Researcher: Which surface of the target does this nanobody cover?

Modeller: A patch of helices, strands and loops on a NIPSNAP domain-containing protein from Actinomycetes. All structures and outcomes here are computed from predicted interfaces, not measured.

Researcher: These are the sequences, numbered sequentially rather than by an antibody scheme.

Target: MLAELRTYTLTADGREPMLRQFEEVSRPIFADIGIVVHGPWLRSLKKGEVFVYVAEFDSPDDRDAKWAAFREHPDWVQAQAREAASGSPGPIAAMETVELSR

Starting binder: QVQLVESGGGLVQPGGSLRLSCAASGDTFSDFLMTWVRQAPGKGPEWIATIFNDGSADYDDSTKGRFTISRDNAKNTLYLQMTSLKPEDTALYYCAKLPNFPQDPKDINFGYRGPGTQVTVSS

Predicted complex (target, then binder):
Amino acid sequence: MLAELRTYTLTADGREPMLRQFEEVSRPIFADIGIVVHGPWLRSLKKGEVFVYVAEFDSPDDRDAKWAAFREHPDWVQAQAREAASGSPGPIAAMETVELSR
Amino acid sequence: QVQLVESGGGLVQPGGSLRLSCAASGDTFSDFLMTWVRQAPGKGPEWIATIFNDGSADYDDSTKGRFTISRDNAKNTLYLQMTSLKPEDTALYYCAKLPNFPQDPKDINFGYRGPGTQVTVSS
Repeated sequence: MLAELRTYTLTADGREPMLRQFEEVSRPIFADIGIVVHGPWLRSLKKGEVFVYVAEFDSPDDRDAKWAAFREHPDWVQAQAREAASGSPGPIAAMETVELSR
Repeated sequence: QVQLVESGGGLVQPGGSLRLSCAASGDTFSDFLMTWVRQAPGKGPEWIATIFNDGSADYDDSTKGRFTISRDNAKNTLYLQMTSLKPEDTALYYCAKLPNFPQDPKDINFGYRGPGTQVTVSS
């Protein structure tokens, strides 16, 4: 079993857009592909908020295959096209992914 | 709507240096996560580096130490400083805005990118 701890530093106004996009776009795709996700959680820091979730995978190959499927998913591609047309910034200022294993 | 335009490519001898620029239109460049990617003919895209809003950066191991990503938010411009260029660095170089929710800073699945600038390294 392999997990990824995914940590996103949000922009000052990023909480609501991040939660909305996660619940309305990302989570349905996770369910469709079969990526097991825990969270999300928020942590308030002096310089802003941090958004955290954990994704679980059976192996490194399973992780790579499922993230590839996520990138090619029609709903994800459509969301990217809307973002490109709008030119709007996202709620994420920085990100870090840490691999976890038992 | 954001537009990205790369410049600074050209012909350079091995061992040479180039600085690529990526000019962005729009009022919110400072909020974007930005990346450089290259693609040689007949090959898949190759991630080079990603810069975050706080100026921190991640690099691909093959170019680390030779290439430096930077941004100037006042000028809405992303840069790639390249040194010690090799023939295998020959490619179309383009900048991209990462999607709002990327899976990985080295993920090459882009929501928006420029048309690219050609870099050719040969004697």

Any binding benefit from D to M at position 31 with N to L at 53?

Modeller: Yes, a large predicted benefit, making this mutant the incumbent, the design later edits build on. In CDR1, M31 still rests on target P89, while in CDR2, L53 keeps the backbone hydrogen bond to target A93. Nonpolar side chains plausibly suit these nonpolar partners, though neither edit is isolated.

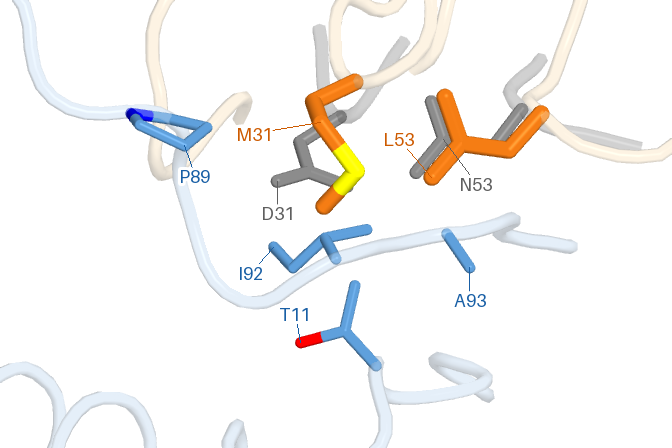
Edits to M31 and L53 near target P89 and A93, with old side chains gray, new ones orange and target residues blue. Each close-up shows one of several predicted models, with close polar atoms joined by dashes; a bond that most other predictions lack is treated as absent in the text.

Researcher: Judge P to L at position 102: does binding drop?

Modeller: Yes, predicted binding drops sharply. The CDR3 proline sits against target M95, whereas leucine only grazes target Y8, W76 and I92. Neighbouring binder residues lose contacts too, suggesting that proline shapes the loop.

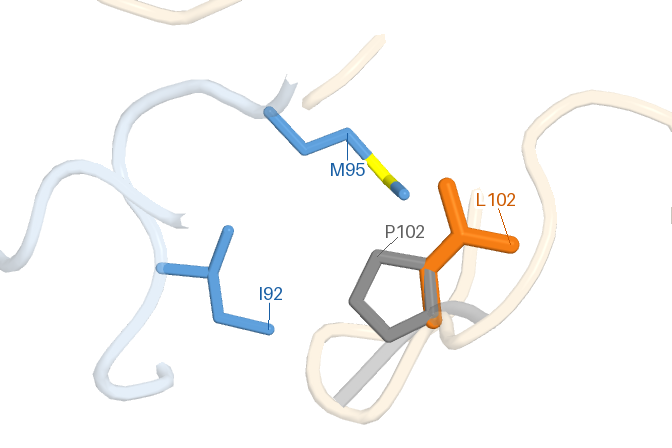
The edit to L102, with target I92 and M95.

Researcher: How would you categorise N to V at position 109 with F to L at 110?

Modeller: Affinity-enhancing in the prediction, so both carry forward. N109 only brushes the target, and neither new CDR3 residue touches it steadily. The effect may be indirect: binder D104 gains a salt bridge to target R6, and CDR1 gains packing.

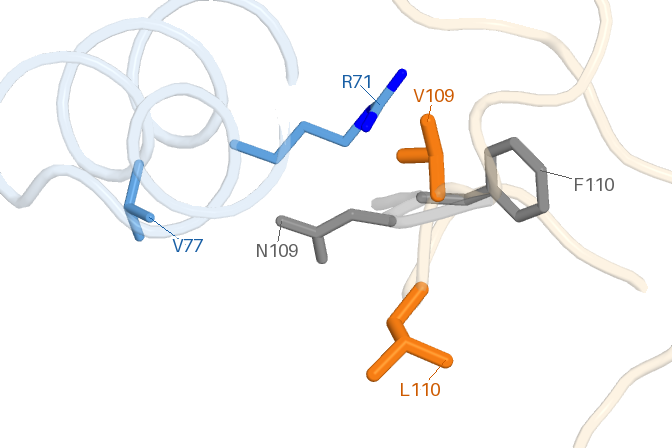
Edits to V109 and L110, with target R71 and V77.

Researcher: Is V to D at position 109 deleterious?

Modeller: No, it is predicted to be advantageous and joins the incumbent. Aspartate only skims target A84, and the salt bridge to target R6 disappears, so the contacts don't explain the gain.

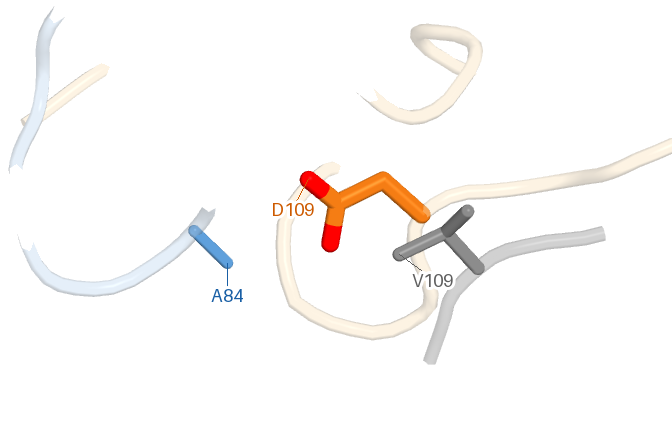
The edit to D109, with target A84.

Researcher: Would binding be better or worse after F to T at position 52 and P to L at 99?

Modeller: Worse, as modelled. In CDR2, F52 covers target A94 and M95, but threonine reaches only A94. That loss may matter, although L99 also changes CDR3, resting more fully on target Q80.

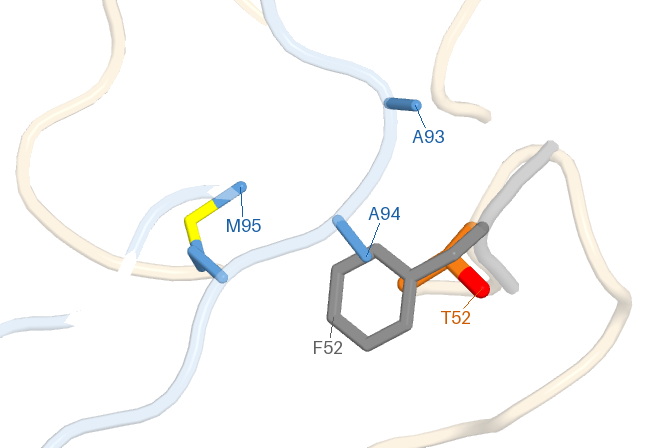
The edit to T52, with target A94 and M95.

Researcher: Suppose someone swaps Q to W at position 103 and Y to M at 112. An upgrade?

Modeller: No, a large predicted downgrade. W103 keeps contact with target W67 and F70 but loses glutamine's hydrogen bond to target R71, while M112 loses a faint touch on target A84. Tryptophan may be too bulky, but either CDR3 edit could be responsible.

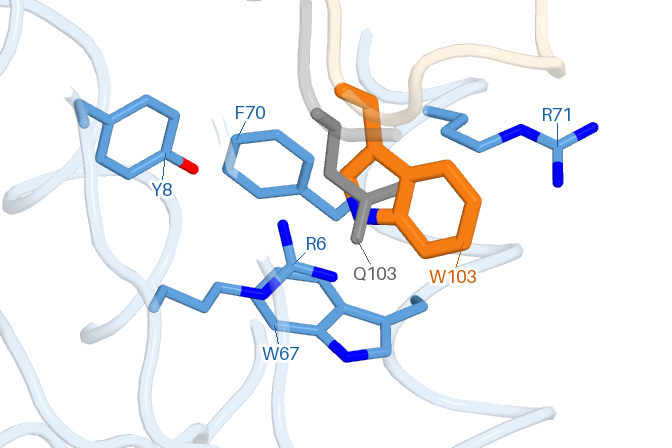
The edit to W103, with target W67, F70 and R71.

Researcher: Any benefit from N to P at position 100?

Modeller: None. It's a severe predicted liability. This CDR3 asparagine hydrogen-bonds to target E83 and the backbone of target S88 and G90. Proline cannot donate such bonds, and the mutant cannot be placed reliably on the target.

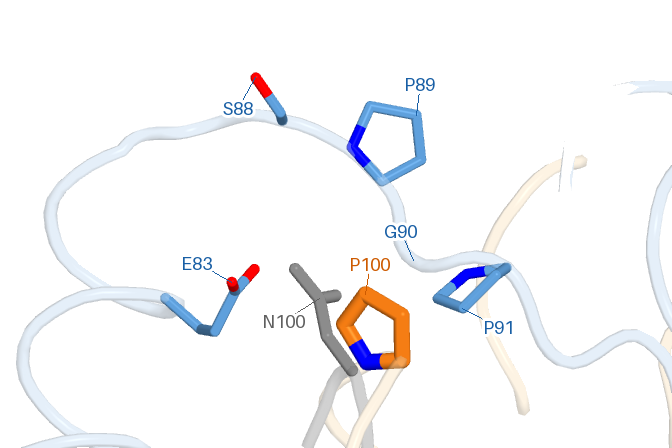
The edit to P100, laid onto the incumbent's pose beside target E83, S88 and G90.

Researcher: Does binding drop with M to D at position 31 and F to N at 52?

Modeller: Yes, steeply, in the prediction. D31 scarcely reaches target P89, and N52 trades packing against target M95 for a hydrogen bond to its backbone. Losing nonpolar contact at both sites is a plausible cause.

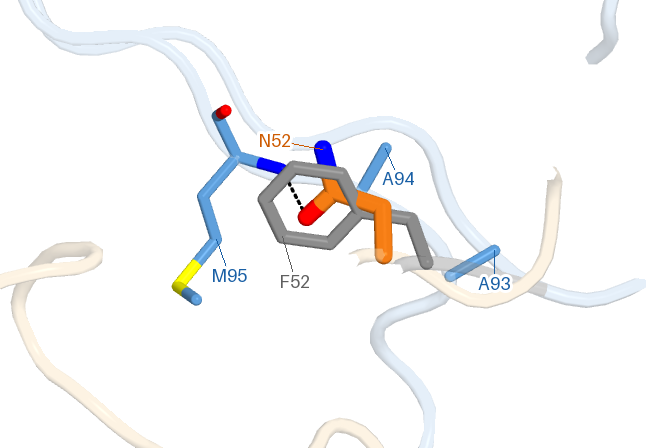
The edit to N52, with target A94 and M95.

Researcher: Categorise F to Y at position 52 with F to Q at 101.

Modeller: Strongly affinity-reducing, as computed. Y52 keeps phenylalanine's contacts. In CDR3, Q101 hydrogen-bonds to target Q21 but gives up target P17, M18, Q80 and E83, which points to the missing ring without proving it.

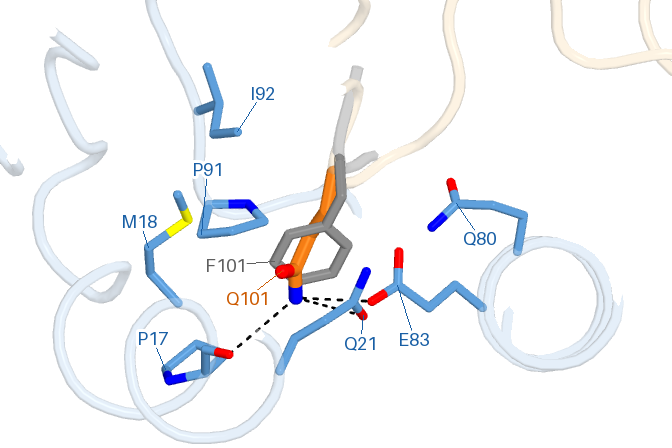
The edit to Q101, with target P17, M18, Q21 and P91.

Researcher: Is L to Q at position 53 with F to Y at 101 deleterious?

Modeller: Yes, it is predicted to be. Q53 preserves the backbone bond to target A93, and Y101 keeps the ring's contacts except target P17. With so little changed, the cost may lie in bringing polar groups against nonpolar surface.

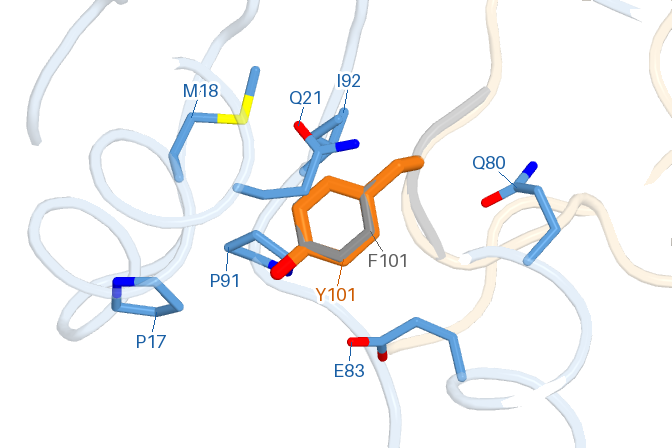
The edit to Y101, with target P17, M18, Q21 and P91.

Researcher: Better or worse after P to M at position 102 and Q to W at 103?

Modeller: Much worse, by prediction. M102 leaves target M95 for a mostly aromatic cluster including target F22, F70 and W76, while W103 leaves target W67 and F70 for M95. The loop tip apparently rearranges, and its new contacts don't compensate.

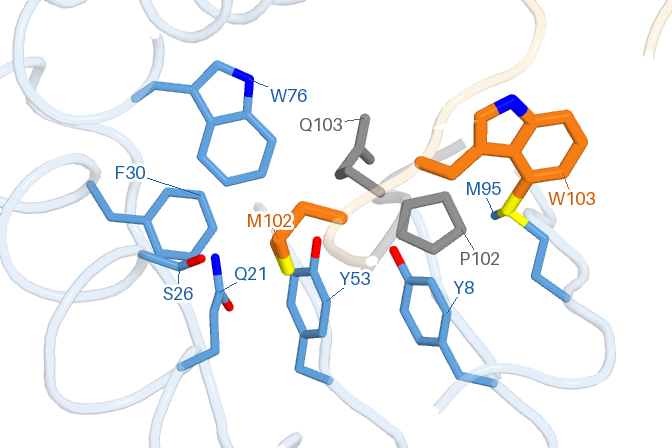
Edits to M102 and W103 near target Y53, W76 and M95, with the old binder laid onto the new pose.

Researcher: Would L to I at position 33 with N to P at 100 be an upgrade?

Modeller: No, a predicted downgrade. I33 in CDR1 adds contact with target I92. P100 lies against target E83 and A84 but lacks asparagine's hydrogen bonds, probably the greater influence given proline's effect alone.

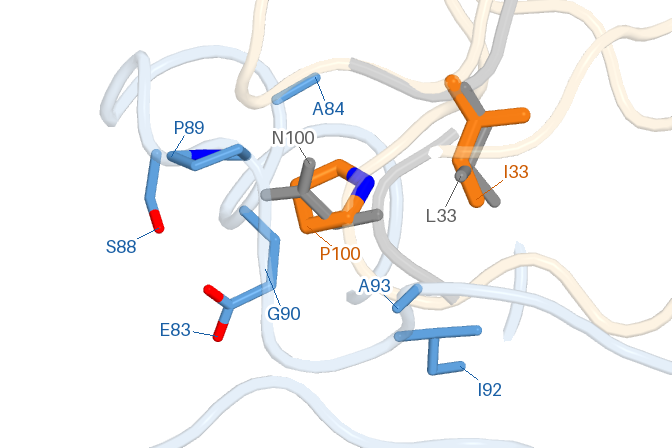
Edits to I33 and P100, with target E83, A84, I92 and A93.

Researcher: Any benefit from Q to L at position 103 with G to A at 111?

Modeller: Yes, a predicted benefit, and both enter the incumbent. L103 keeps the backbone bond to target R6 and nestles against target W67, F70, R71 and W76. Glutamine's hydrogen bond to R71 goes, but binder D107 forms a salt bridge there. Leucine plausibly suits this aromatic patch, though A111, just grazing target A84, may contribute.

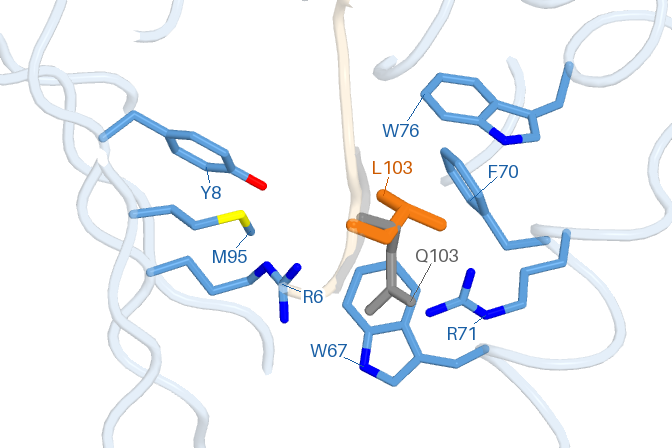
The edit to L103, with target R6, W67, F70, R71 and W76.

Researcher: Judge P to M at position 102 alone: does binding drop?

Modeller: Yes, predicted binding falls a long way. Proline's contact with target M95 and backbone bond to target Y8 vanish, methionine meets target M18 and F22, and the binder shifts. A flexible chain seems unable to replace the compact, rigid ring.

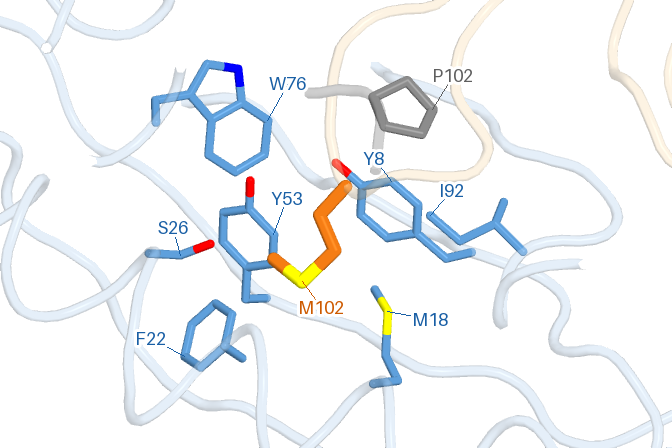
The edit to M102 near target Y8, M18 and F22, with the old binder laid onto the new pose.

Researcher: Categorise F to N at position 52 with N to P at 100.

Modeller: Affinity-reducing, as modelled. N52 loses target M95, and P100 loses the hydrogen bonds to target E83, S88 and G90. Both losses may count.

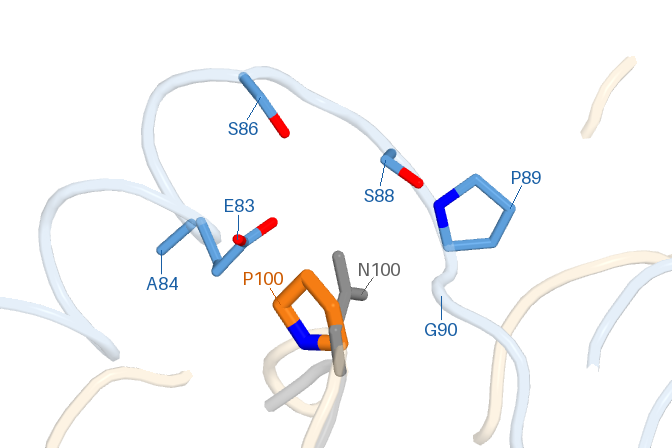
The edit to P100, with target E83, A84, S88 and G90.

Researcher: Is P to T at position 99 with N to R at 100 deleterious?

Modeller: Yes, in the prediction. T99 gains a hydrogen bond to target Q80, and R100 a salt bridge to target E83, while the bond to target G90 moves to P89. These contacts don't readily explain the decline; arginine's size or the loss of proline's stiffness might.

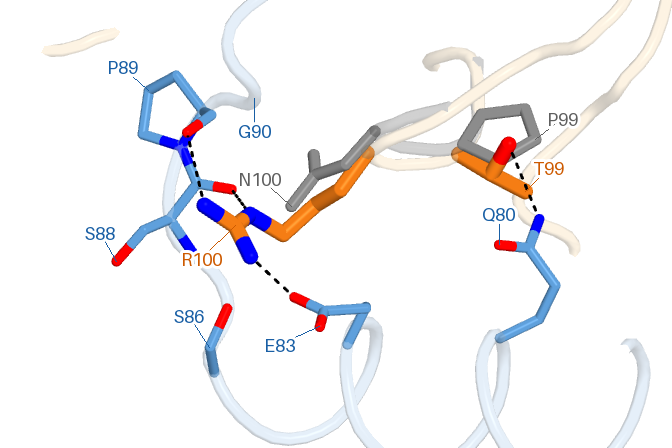
Edits to T99 and R100, with target Q80, E83, S88 and P89.

Researcher: Better or worse after F to W at position 52 and N to I at 100?

Modeller: Expect worse. W52 adds contact with target A93. I100 still lies against target E83, P89 and G90, but its side chain cannot hydrogen-bond, suggesting that packing alone is insufficient there.

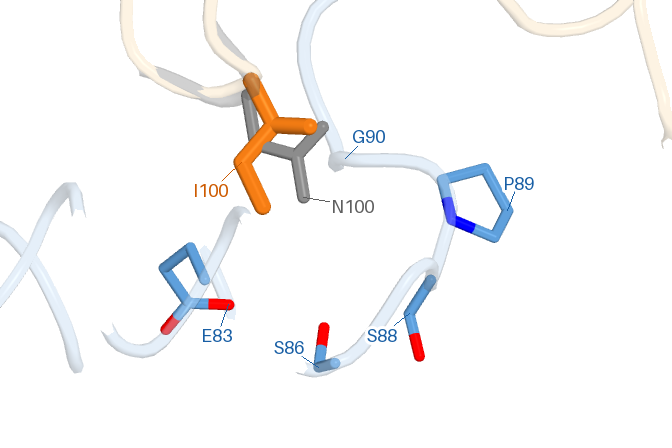
The edit to I100, with target E83, P89 and G90.

Researcher: Which design comes out best overall?

Modeller: The one carrying M31, L53, L103, D109, L110 and A111. It has a confidently modelled interface and is predicted to bind far better than the start.

Final binder: QVQLVESGGGLVQPGGSLRLSCAASGDTFSMFLMTWVRQAPGKGPEWIATIFLDGSADYDDSTKGRFTISRDNAKNTLYLQMTSLKPEDTALYYCAKLPNFPLDPKDIDLAYRGPGTQVTVSS

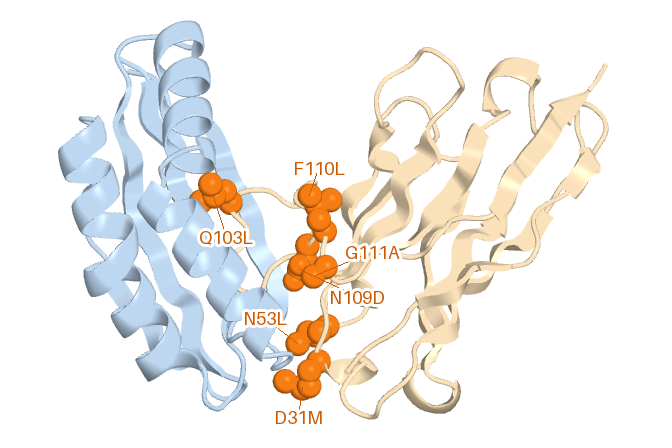
The final complex, with the target pale blue, the binder pale orange and side chains that differ from the start as orange spheres.

Researcher: What does this target want from a binder?

Modeller: The predictions favor a closely fitted CDR3: a small hydrogen-bonding N100 for target E83, S88 and G90, an aromatic F101 against target M18 and P91, a rigid P102 on target M95, and a medium-sized nonpolar L103 against target W67, F70 and W76. Around it, they favor nonpolar M31 on target P89, and F52 and L53 along the target strand from A93 to M95. Aspartate beats valine at binder position 109, for unclear reasons.

They argue most directly against replacing binder P102 or putting proline at 100. Paired edits also caution against tryptophan at 103 and more polar residues at 31, 52, 53 and 101, even where these add a hydrogen bond.